# Mutating a helical minibinder against a UPF0125 protein

Here is our target, UPF0125 protein AVO41_09170 from Piscirickettsiaceae: MDERTQKRIPIEVAYALPEEQYLLTEEVAPGTTVEEALKQSELLKRFPDLDISQVGIFSQPVKPDHVLSPQDRIEVYRPLKADPRERRRKKVAQERQQSTEKS

And here is the 84-residue starting binder: QSKEEREQLNLQMALIKLIDLKKFIKKKDFKGAKKTFKKIYGLVKNNKEGALTMREALALIEKGMPKQAKRVLRFVKKFEKLIQ

The predicted pose of the binder on its target:
Amino acid sequence: MDERTQKRIPIEVAYALPEEQYLLTEEVAPGTTVEEALKQSELLKRFPDLDISQVGIFSQPVKPDHVLSPQDRIEVYRPLKADPRERRRKKVAQERQQSTEKS
Amino acid sequence: QSKEEREQLNLQMALIKLIDLKKFIKKKDFKGAKKTFKKIYGLVKNNKEGALTMREALALIEKGMPKQAKRVLRFVKKFEKLIQ
Repeated sequence: MDERTQKRIPIEVAYALPEEQYLLTEEVAPGTTVEEALKQSELLKRFPDLDISQVGIFSQPVKPDHVLSPQDRIEVYRPLKADPRERRRKKVAQERQQSTEKS
Repeated sequence: QSKEEREQLNLQMALIKLIDLKKFIKKKDFKGAKKTFKKIYGLVKNNKEGALTMREALALIEKGMPKQAKRVLRFVKKFEKLIQ
């Protein structure tokens, strides 16, 4: 009590697919936002392409700059931002259009 | 927000609730498990894409609380009728 020791706050990070659900326990500095916690999380190390633009805490959507409280559970609601096959299709379509203009 | 965007969000919220369902099952708390199952159903009941989530939720209860599993079957049957 008499020492000003800043305790790191415990939080959880949750992500789910139908076949596999992840719940990770993490500790962050006081004042950490949802976005900051996710960027340093083991979840994003596992899924570096995961879109973190839609997030919530206990089923309540929040902005990524929301400041965390102890015991908050961060939830990530987006699947991968783009299917690799869909990104490839868009690139091929753009390249075909540009190729017809080059010659 | 479009209807499709709201349905997609609800589906992902339902998937997250599988985590809560597992916690209640591990604690042998069927009241909590049933309440969570009902919330999953409510989030996905008009959305075909919720079928895998409903099947997984039922499978979790069947494995962890087999004697109580039939008490959620009505929601599974209701879901299946709604998405036919």

Let me show you the site. The binder's first helix lay across the target's strands and neighbouring loops, from Tyr77 and Ser59, past Glu75 and Arg73, to Pro18, Gln21 and Leu23. Its third helix also reached the target's Pro18.

Every structure and effect on binding here came from prediction, so take them as plausible guesses rather than measurements. A script mutated the binder, always starting from the best design so far, which I'll call the incumbent.

## Glutamine 1 to methionine, threonine 36 to arginine, methionine 54 to valine

None of these three residues had a steady target contact. The mutations left the predicted hold looser than the starting design's. Met1 reached the target's Leu80, but the pose shifted, and binder Leu18 lost the target's Gln21. That displacement may have outweighed the new contact.

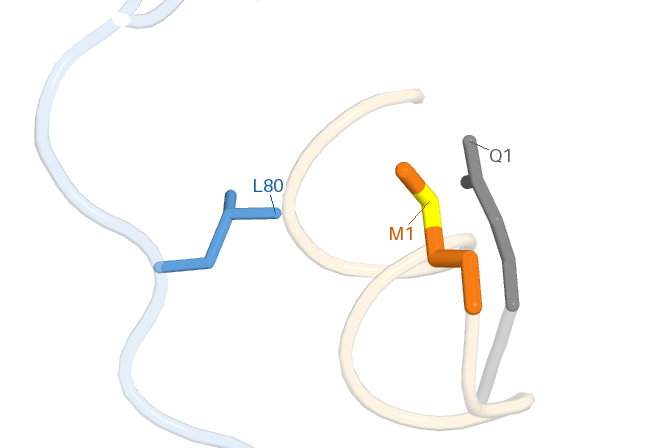
Glutamine 1 to methionine near target Leu80, with the old binder overlaid on the new pose, the old side chain gray, the new orange and the target blue. In every panel, a dashed line is a polar contact in that particular model; only those that persist from model to model count as bonds in the text.

## Leucine 15 to alanine, lysine 23 to leucine, threonine 53 to isoleucine

Leu15 rested on the target's Ala16 and Pro18. Lys23 formed a salt bridge with target Glu12, close to the like-charged Arg73, while Thr53 had no regular partner.

Predicted affinity fell sharply relative to the incumbent. Ala15 kept only the target's Ala16, Ile53 met its Pro18, and the new leucine merely grazed its Arg73. Losing the lysine may have mattered, but these mutations can't be separated.

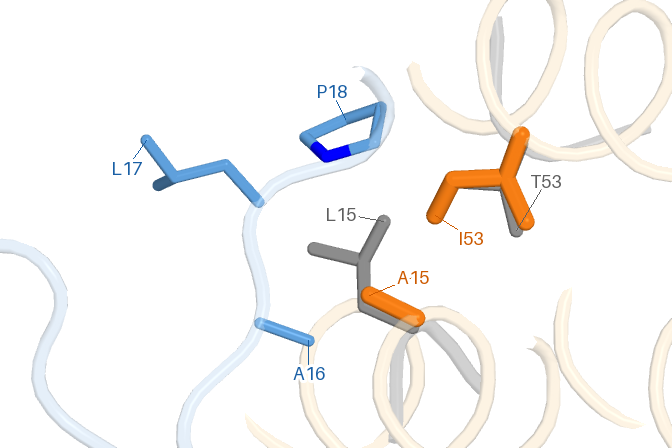
Leucine 15 to alanine and threonine 53 to isoleucine, with target Ala16, Leu17 and Pro18.

## Glutamine 12 to asparagine, methionine 13 to isoleucine, tyrosine 41 to phenylalanine

Gln12 and Met13 both leaned on the target's Tyr77; Tyr41 made no lasting contact. The computed outcome for engagement was an improvement, and all three were carried forward.

Asn12 kept the target's Tyr77 and hydrogen-bonded to the backbone of its Arg78. Ile13 met target Ser59, which lost its bond to binder Lys17. Binder Gln8 and Leu11 gained the target's Leu80, and Leu9 its Pro61. Perhaps the shorter amide let the helix settle against these loops, though no design isolated it.

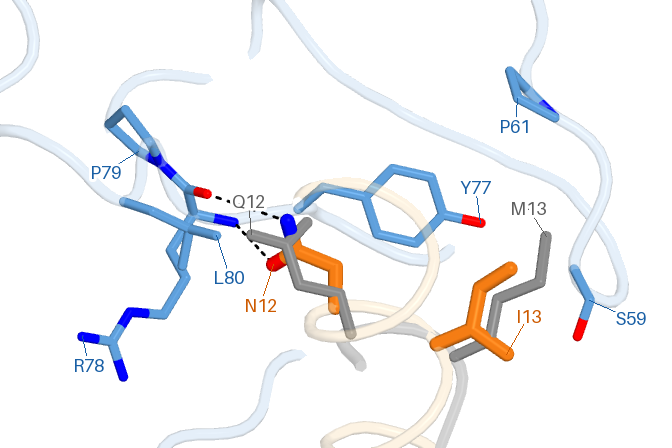
Glutamine 12 to asparagine and methionine 13 to isoleucine, with target Ser59, Tyr77 and Arg78.

## Glutamate 4 to glutamine, glutamate 49 to methionine

Neither glutamate touched the target consistently. Replacing them loosened the modelled hold compared with the new incumbent. Met49 did reach the target's Leu80 and Lys81, while Gln4 found nothing. The contacts don't explain the loss.

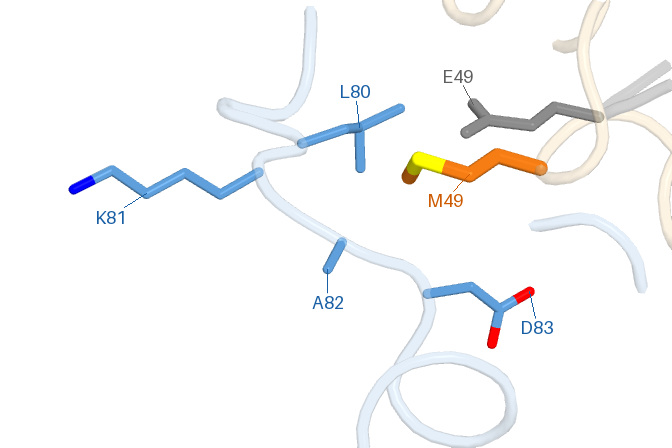
Glutamate 49 to methionine beside target Leu80 and Lys81.

## Isoleucine 13 to asparagine, aspartate 20 to serine

Ile13 sat against the target's Ser59, and Asp20 was salt-bridged to its Arg73. Expected affinity dropped far below the incumbent's. Asn13 kept that serine contact and hydrogen-bonded to target Tyr77, while Ser20 hardly reached the arginine. Burying a polar group means stripping away its water, a cost one hydrogen bond may not repay; shortening position 20 could also have hurt.

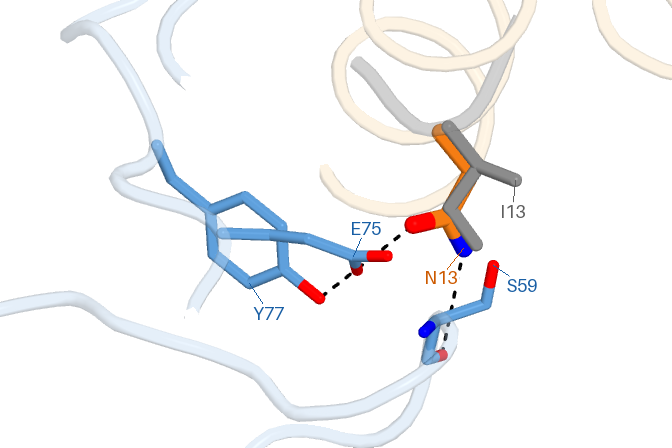
Isoleucine 13 to asparagine among target Ser59, Glu75 and Tyr77.

## Leucine 11 to methionine, glutamate 49 to aspartate, glutamate 56 to phenylalanine

Leu11 touched the target's Leu80 and Glu56 its Pro18; Glu49 was free. For engagement, the predicted result was a loss. Met11 let go of the target, Asp49 stayed free, and Phe56 covered target Pro18 and Glu19. Binder Lys23 also regained its salt bridge. Possibly that charged loop edge offered an aromatic ring little reward.

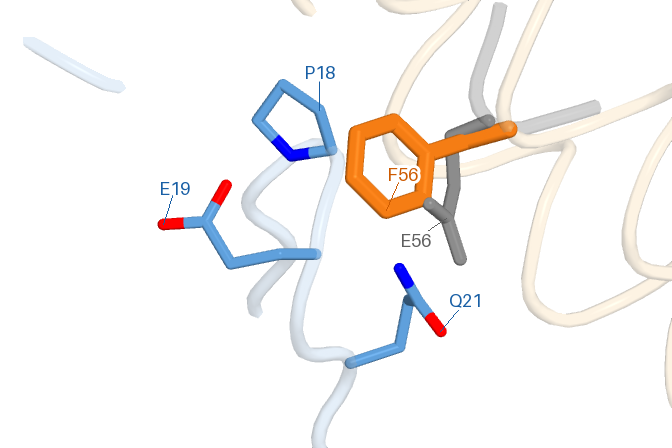
Glutamate 56 to phenylalanine beside target Pro18, Glu19 and Gln21.

## Leucine 9 to lysine, glutamate 49 to leucine

Leu9 nestled against the target's Pro61 and Tyr77, while Glu49 again had no partner. The computed hold became much looser than the incumbent's. Lys9 kept only the proline, Leu49 gained nothing, and binder Leu11 lost target Leu80. Those two rings probably suit a branched hydrocarbon better than a flexible, charged chain.

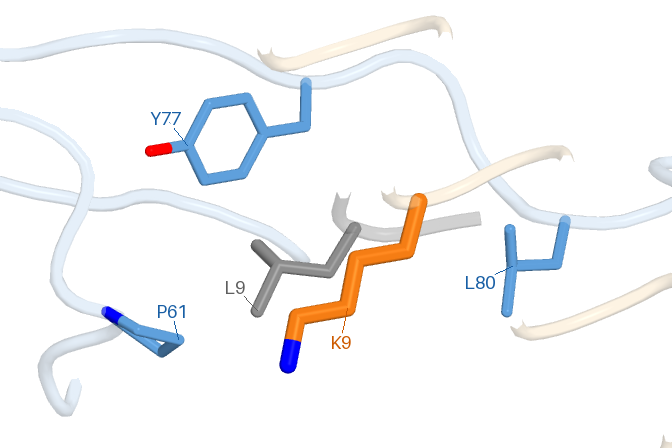
Leucine 9 to lysine with target Pro61, Tyr77 and Leu80.

## Glutamine 8 to asparagine, glutamate 56 to aspartate

Gln8 lay on the target's Leu80, and Glu56 on its Pro18. Predicted affinity was roughly maintained, and the incumbent stayed. Asn8 added a hydrogen bond to the target's Arg78 backbone, but Asp56 only brushed the proline, and binder Leu11 and Ile16 shed contacts. Gains and losses may have cancelled.

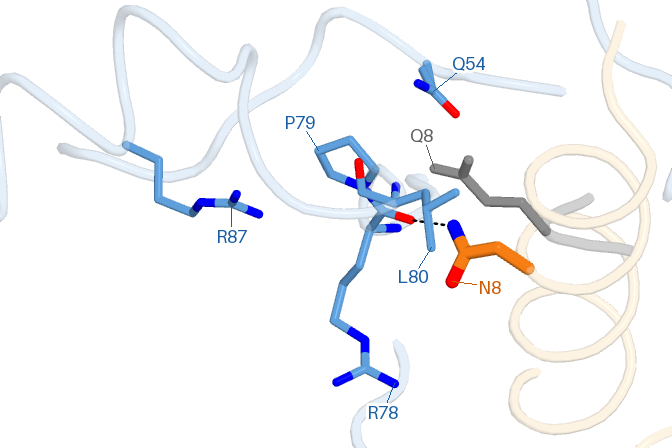
Glutamine 8 to asparagine beside target Arg78, Pro79 and Leu80.

## Leucine 9 to phenylalanine, leucine 15 to lysine, leucine 18 to alanine

All three leucines met the target: Leu9 at Pro61 and Tyr77, Leu15 at Leu17 and Pro18, and Leu18 at Gln21. The modelled outcome was a large loss of engagement. The binder could not be placed with confidence, so I can't give you new contacts. Adding bulk, introducing charge and removing packing all at once may have been too disruptive.

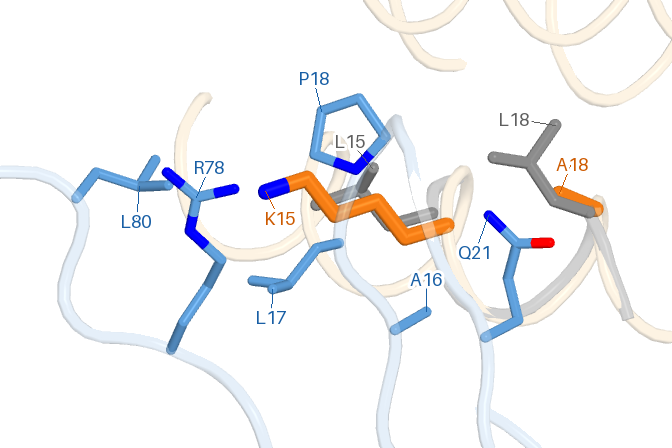
Leucine 15 to lysine and leucine 18 to alanine, overlaid on the earlier pose near target Leu17, Pro18 and Gln21.

## Glutamine 8 to phenylalanine, lysine 17 to alanine, glycine 50 to threonine

Gln8 contacted the target's Leu80, Lys17 skimmed its Ser59, and Gly50 had no steady partner. These mutations left the expected hold looser than the incumbent's. Phe8 spread over target Arg78, Pro79 and Leu80, while Ala17 and Thr50 stayed clear. Binder Leu9 lost the target's Pro61, and Leu11 its Leu80, so the ring may have crowded its neighbours out.

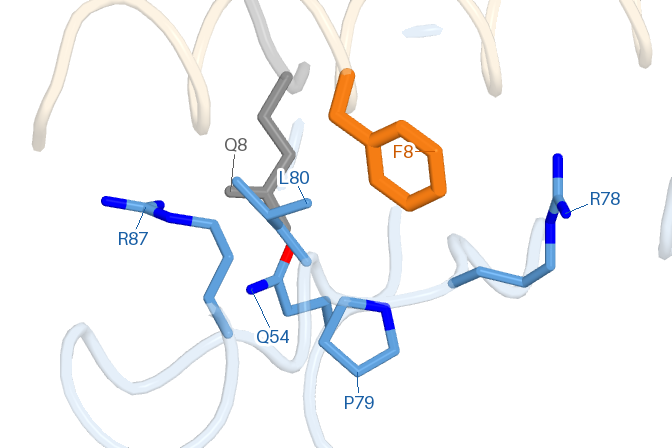
Glutamine 8 to phenylalanine with target Arg78, Pro79 and Leu80.

## Glutamine 8 to asparagine, leucine 15 to alanine

Gln8 still rested on the target's Leu80, and Leu15 on its Leu17 and Pro18. Computed affinity increased over the incumbent's, and both mutations were kept.

Asn8 again bonded to the target's Arg78 backbone, and Ala15 fitted against its Ala16, Leu17 and Pro18. Despite some contacts lost elsewhere, binder Ile13, Ile16 and Leu18 gained target Tyr77, Ala16 and Pro18, respectively. A small side chain may have let the helix sit closer. Notice, though, that each mutation had appeared before, in other company, without a gain. The credit belongs to the pair.

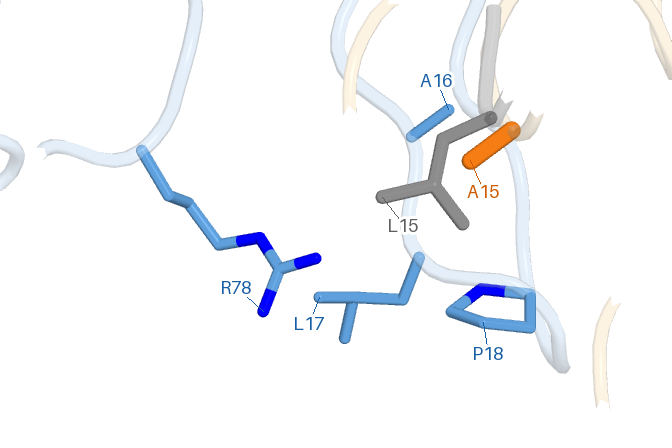
Leucine 15 to alanine against target Ala16, Leu17 and Pro18.

## Asparagine 8 to phenylalanine, threonine 53 to isoleucine, glutamate 56 to asparagine

Asn8 held the target's Arg78 backbone and touched its Leu80; Thr53 grazed its Pro18, and Glu56 met its Glu19. Against the new incumbent, the predicted outcome was a heavy loss. Phe8 covered the target's Arg78 to Leu80 but could not hydrogen-bond, and Ile53 and Asn56 made no steady contact. Binder Leu9, Ala15 and Leu18 each lost a partner, again suggesting that the ring unsettled the helix.

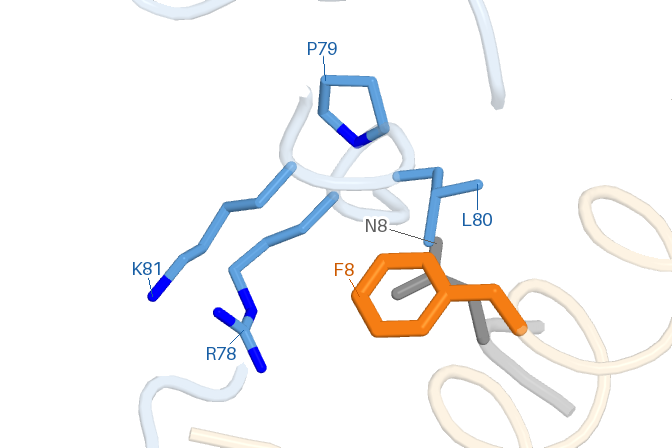
Asparagine 8 to phenylalanine beside target Arg78, Pro79 and Leu80.

## Asparagine 12 to glycine, isoleucine 13 to tyrosine

Asn12 lay against the target's Tyr77 and bonded to its Arg78 backbone, while Ile13 touched its Ser59 and Tyr77. The modelled hold ended up far looser than the incumbent's. Tyr13 kept both partners, but Gly12 lost the hydrogen bond and nearly all packing, and binder Leu9 left target Pro61. Glycine also tends to destabilize helices, which may have compounded the damage.

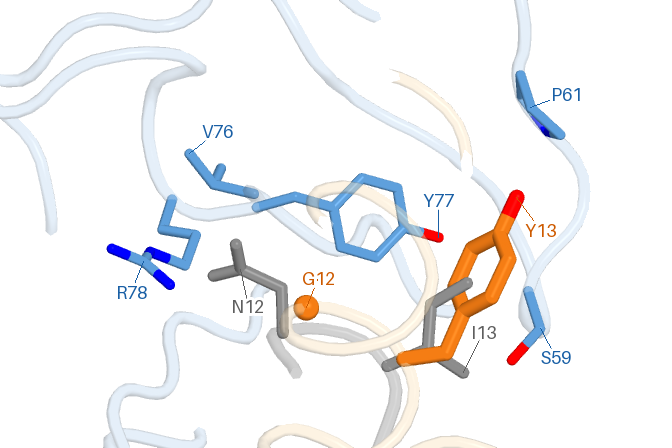
Asparagine 12 to glycine and isoleucine 13 to tyrosine, with target Ser59, Tyr77 and Arg78.

## Lysine 23 to isoleucine, isoleucine 83 to valine

Lys23 now sat near the target's Arg73 without a steady salt bridge, and Ile83 made no contact. You might think relieving that repulsion would help. Predicted affinity decreased relative to the incumbent. Ile23 scarcely touched the target's Leu23, and Val83 touched nothing. Perhaps this polar rim preferred lysine, which had bridged to target Glu12 in some designs.

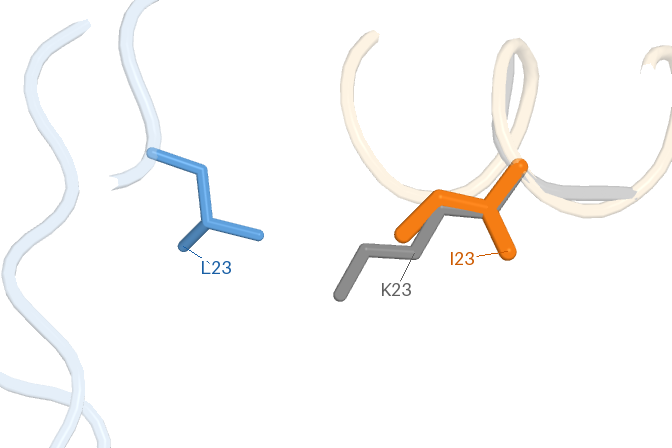
Lysine 23 to isoleucine near target Leu23, with the old binder overlaid on the new pose.

## Isoleucine 13 to leucine, leucine 18 to methionine, aspartate 20 to asparagine

Ile13 contacted the target's Ser59 and Tyr77, Leu18 its Pro18 and Gln21, and Asp20 paired with its Arg73. The computed outcome for engagement was essentially no change, so the incumbent remained. Leu13 kept both contacts, Met18 kept only the glutamine, and Asn20 gave up the salt bridge. That bridge was apparently dispensable, at least in this combination.

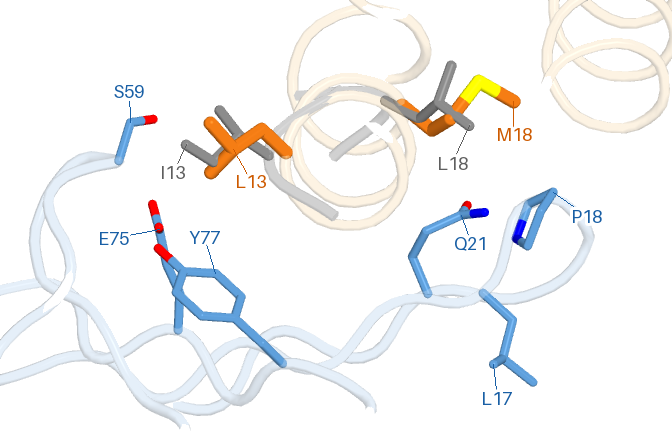
Isoleucine 13 to leucine and leucine 18 to methionine, with target Pro18, Gln21, Ser59 and Tyr77.

## Glutamate 5 to valine, alanine 15 to asparagine, leucine 18 to isoleucine

Glu5 brushed the target's Leu80, Ala15 fitted against its Ala16, Leu17 and Pro18, and Leu18 touched its Pro18 and Gln21. The expected hold was looser than the incumbent's. All three replacements kept the same partners, so contacts alone don't tell us why. An amide may have been unwelcome in the nonpolar spot facing position 15.

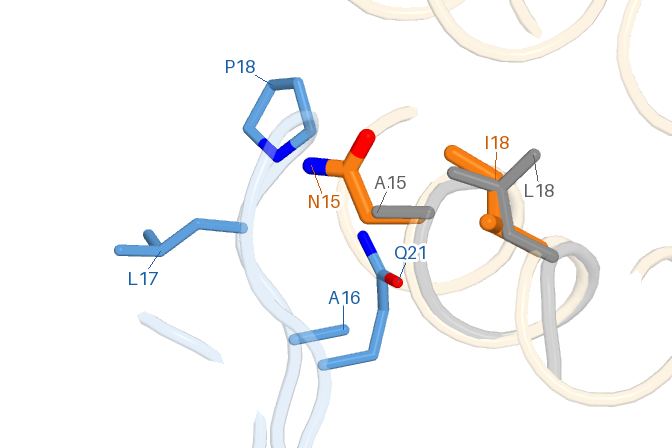
Alanine 15 to asparagine and leucine 18 to isoleucine, with target Ala16, Leu17, Pro18 and Gln21.

## Alanine 15 to leucine, aspartate 20 to tryptophan

Ala15 faced the target's Ala16, Leu17 and Pro18, and Asp20 bridged to its Arg73. Predicted affinity fell steeply from the incumbent's. Leu15 kept those partners, and Trp20 lay on target Leu23 and Arg73, but binder Ile13, Ile16 and Leu18 lost the very contacts they had gained when alanine arrived. The added bulk may have propped the helix away.

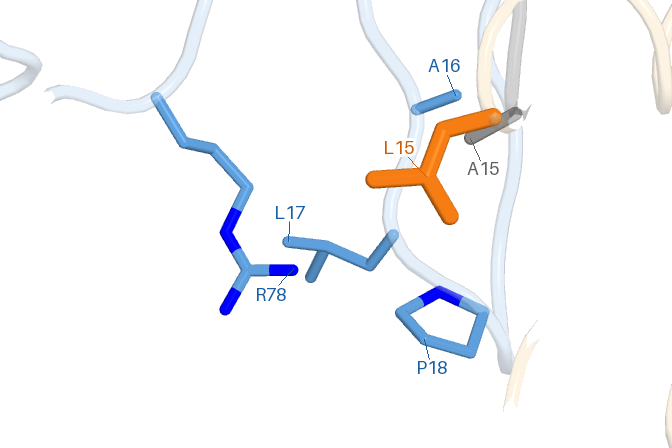
Alanine 15 to leucine beside target Ala16, Leu17 and Pro18.

## What this target wants

The best design overall had a confidently modelled interface and was predicted to bind far better than the start. It carried glutamine 8 to asparagine, glutamine 12 to asparagine, methionine 13 to isoleucine, leucine 15 to alanine and tyrosine 41 to phenylalanine.

Here is its sequence: QSKEERENLNLNIAAIKLIDLKKFIKKKDFKGAKKTFKKIFGLVKNNKEGALTMREALALIEKGMPKQAKRVLRFVKKFEKLIQ

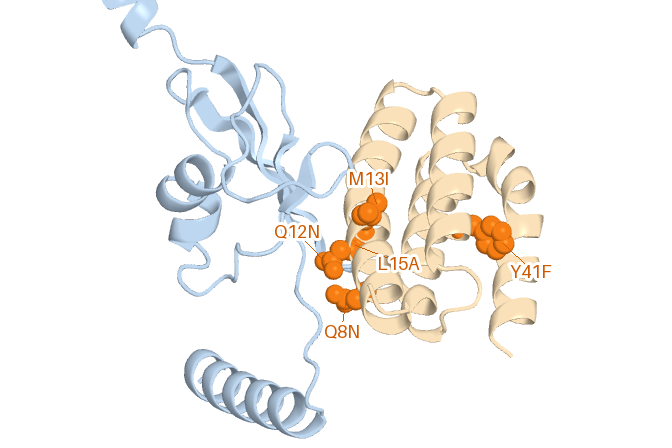
The final complex, with the target pale blue, the binder pale orange and the mutated side chains as orange spheres.

So what should you take home? Remembering that mutations always came in groups, the predictions favor a closely seated first helix, with asparagines at binder positions 8 and 12 bonding to the target's Arg78 backbone. Around the target's Tyr77, they favor aliphatic side chains: leucine at 9 and isoleucine or leucine at 13. Opposite its Ala16 to Pro18, they favor alanine at 15, paired with Asn8.

Further along, they favor leucine or perhaps methionine at 18, aspartate or perhaps asparagine at 20, and lysine at 23. Binder Ile16, on target Tyr77, and Ile19, on target Gln21 and Leu23, also carried the interface but were never varied.

The predictions argue against aromatic rings at 8 or 20, glycine at 12, lysine at 9, and polar side chains at 13 or 15. Above all, they favor a snug fit along the whole helix over extra contacts from one large side chain.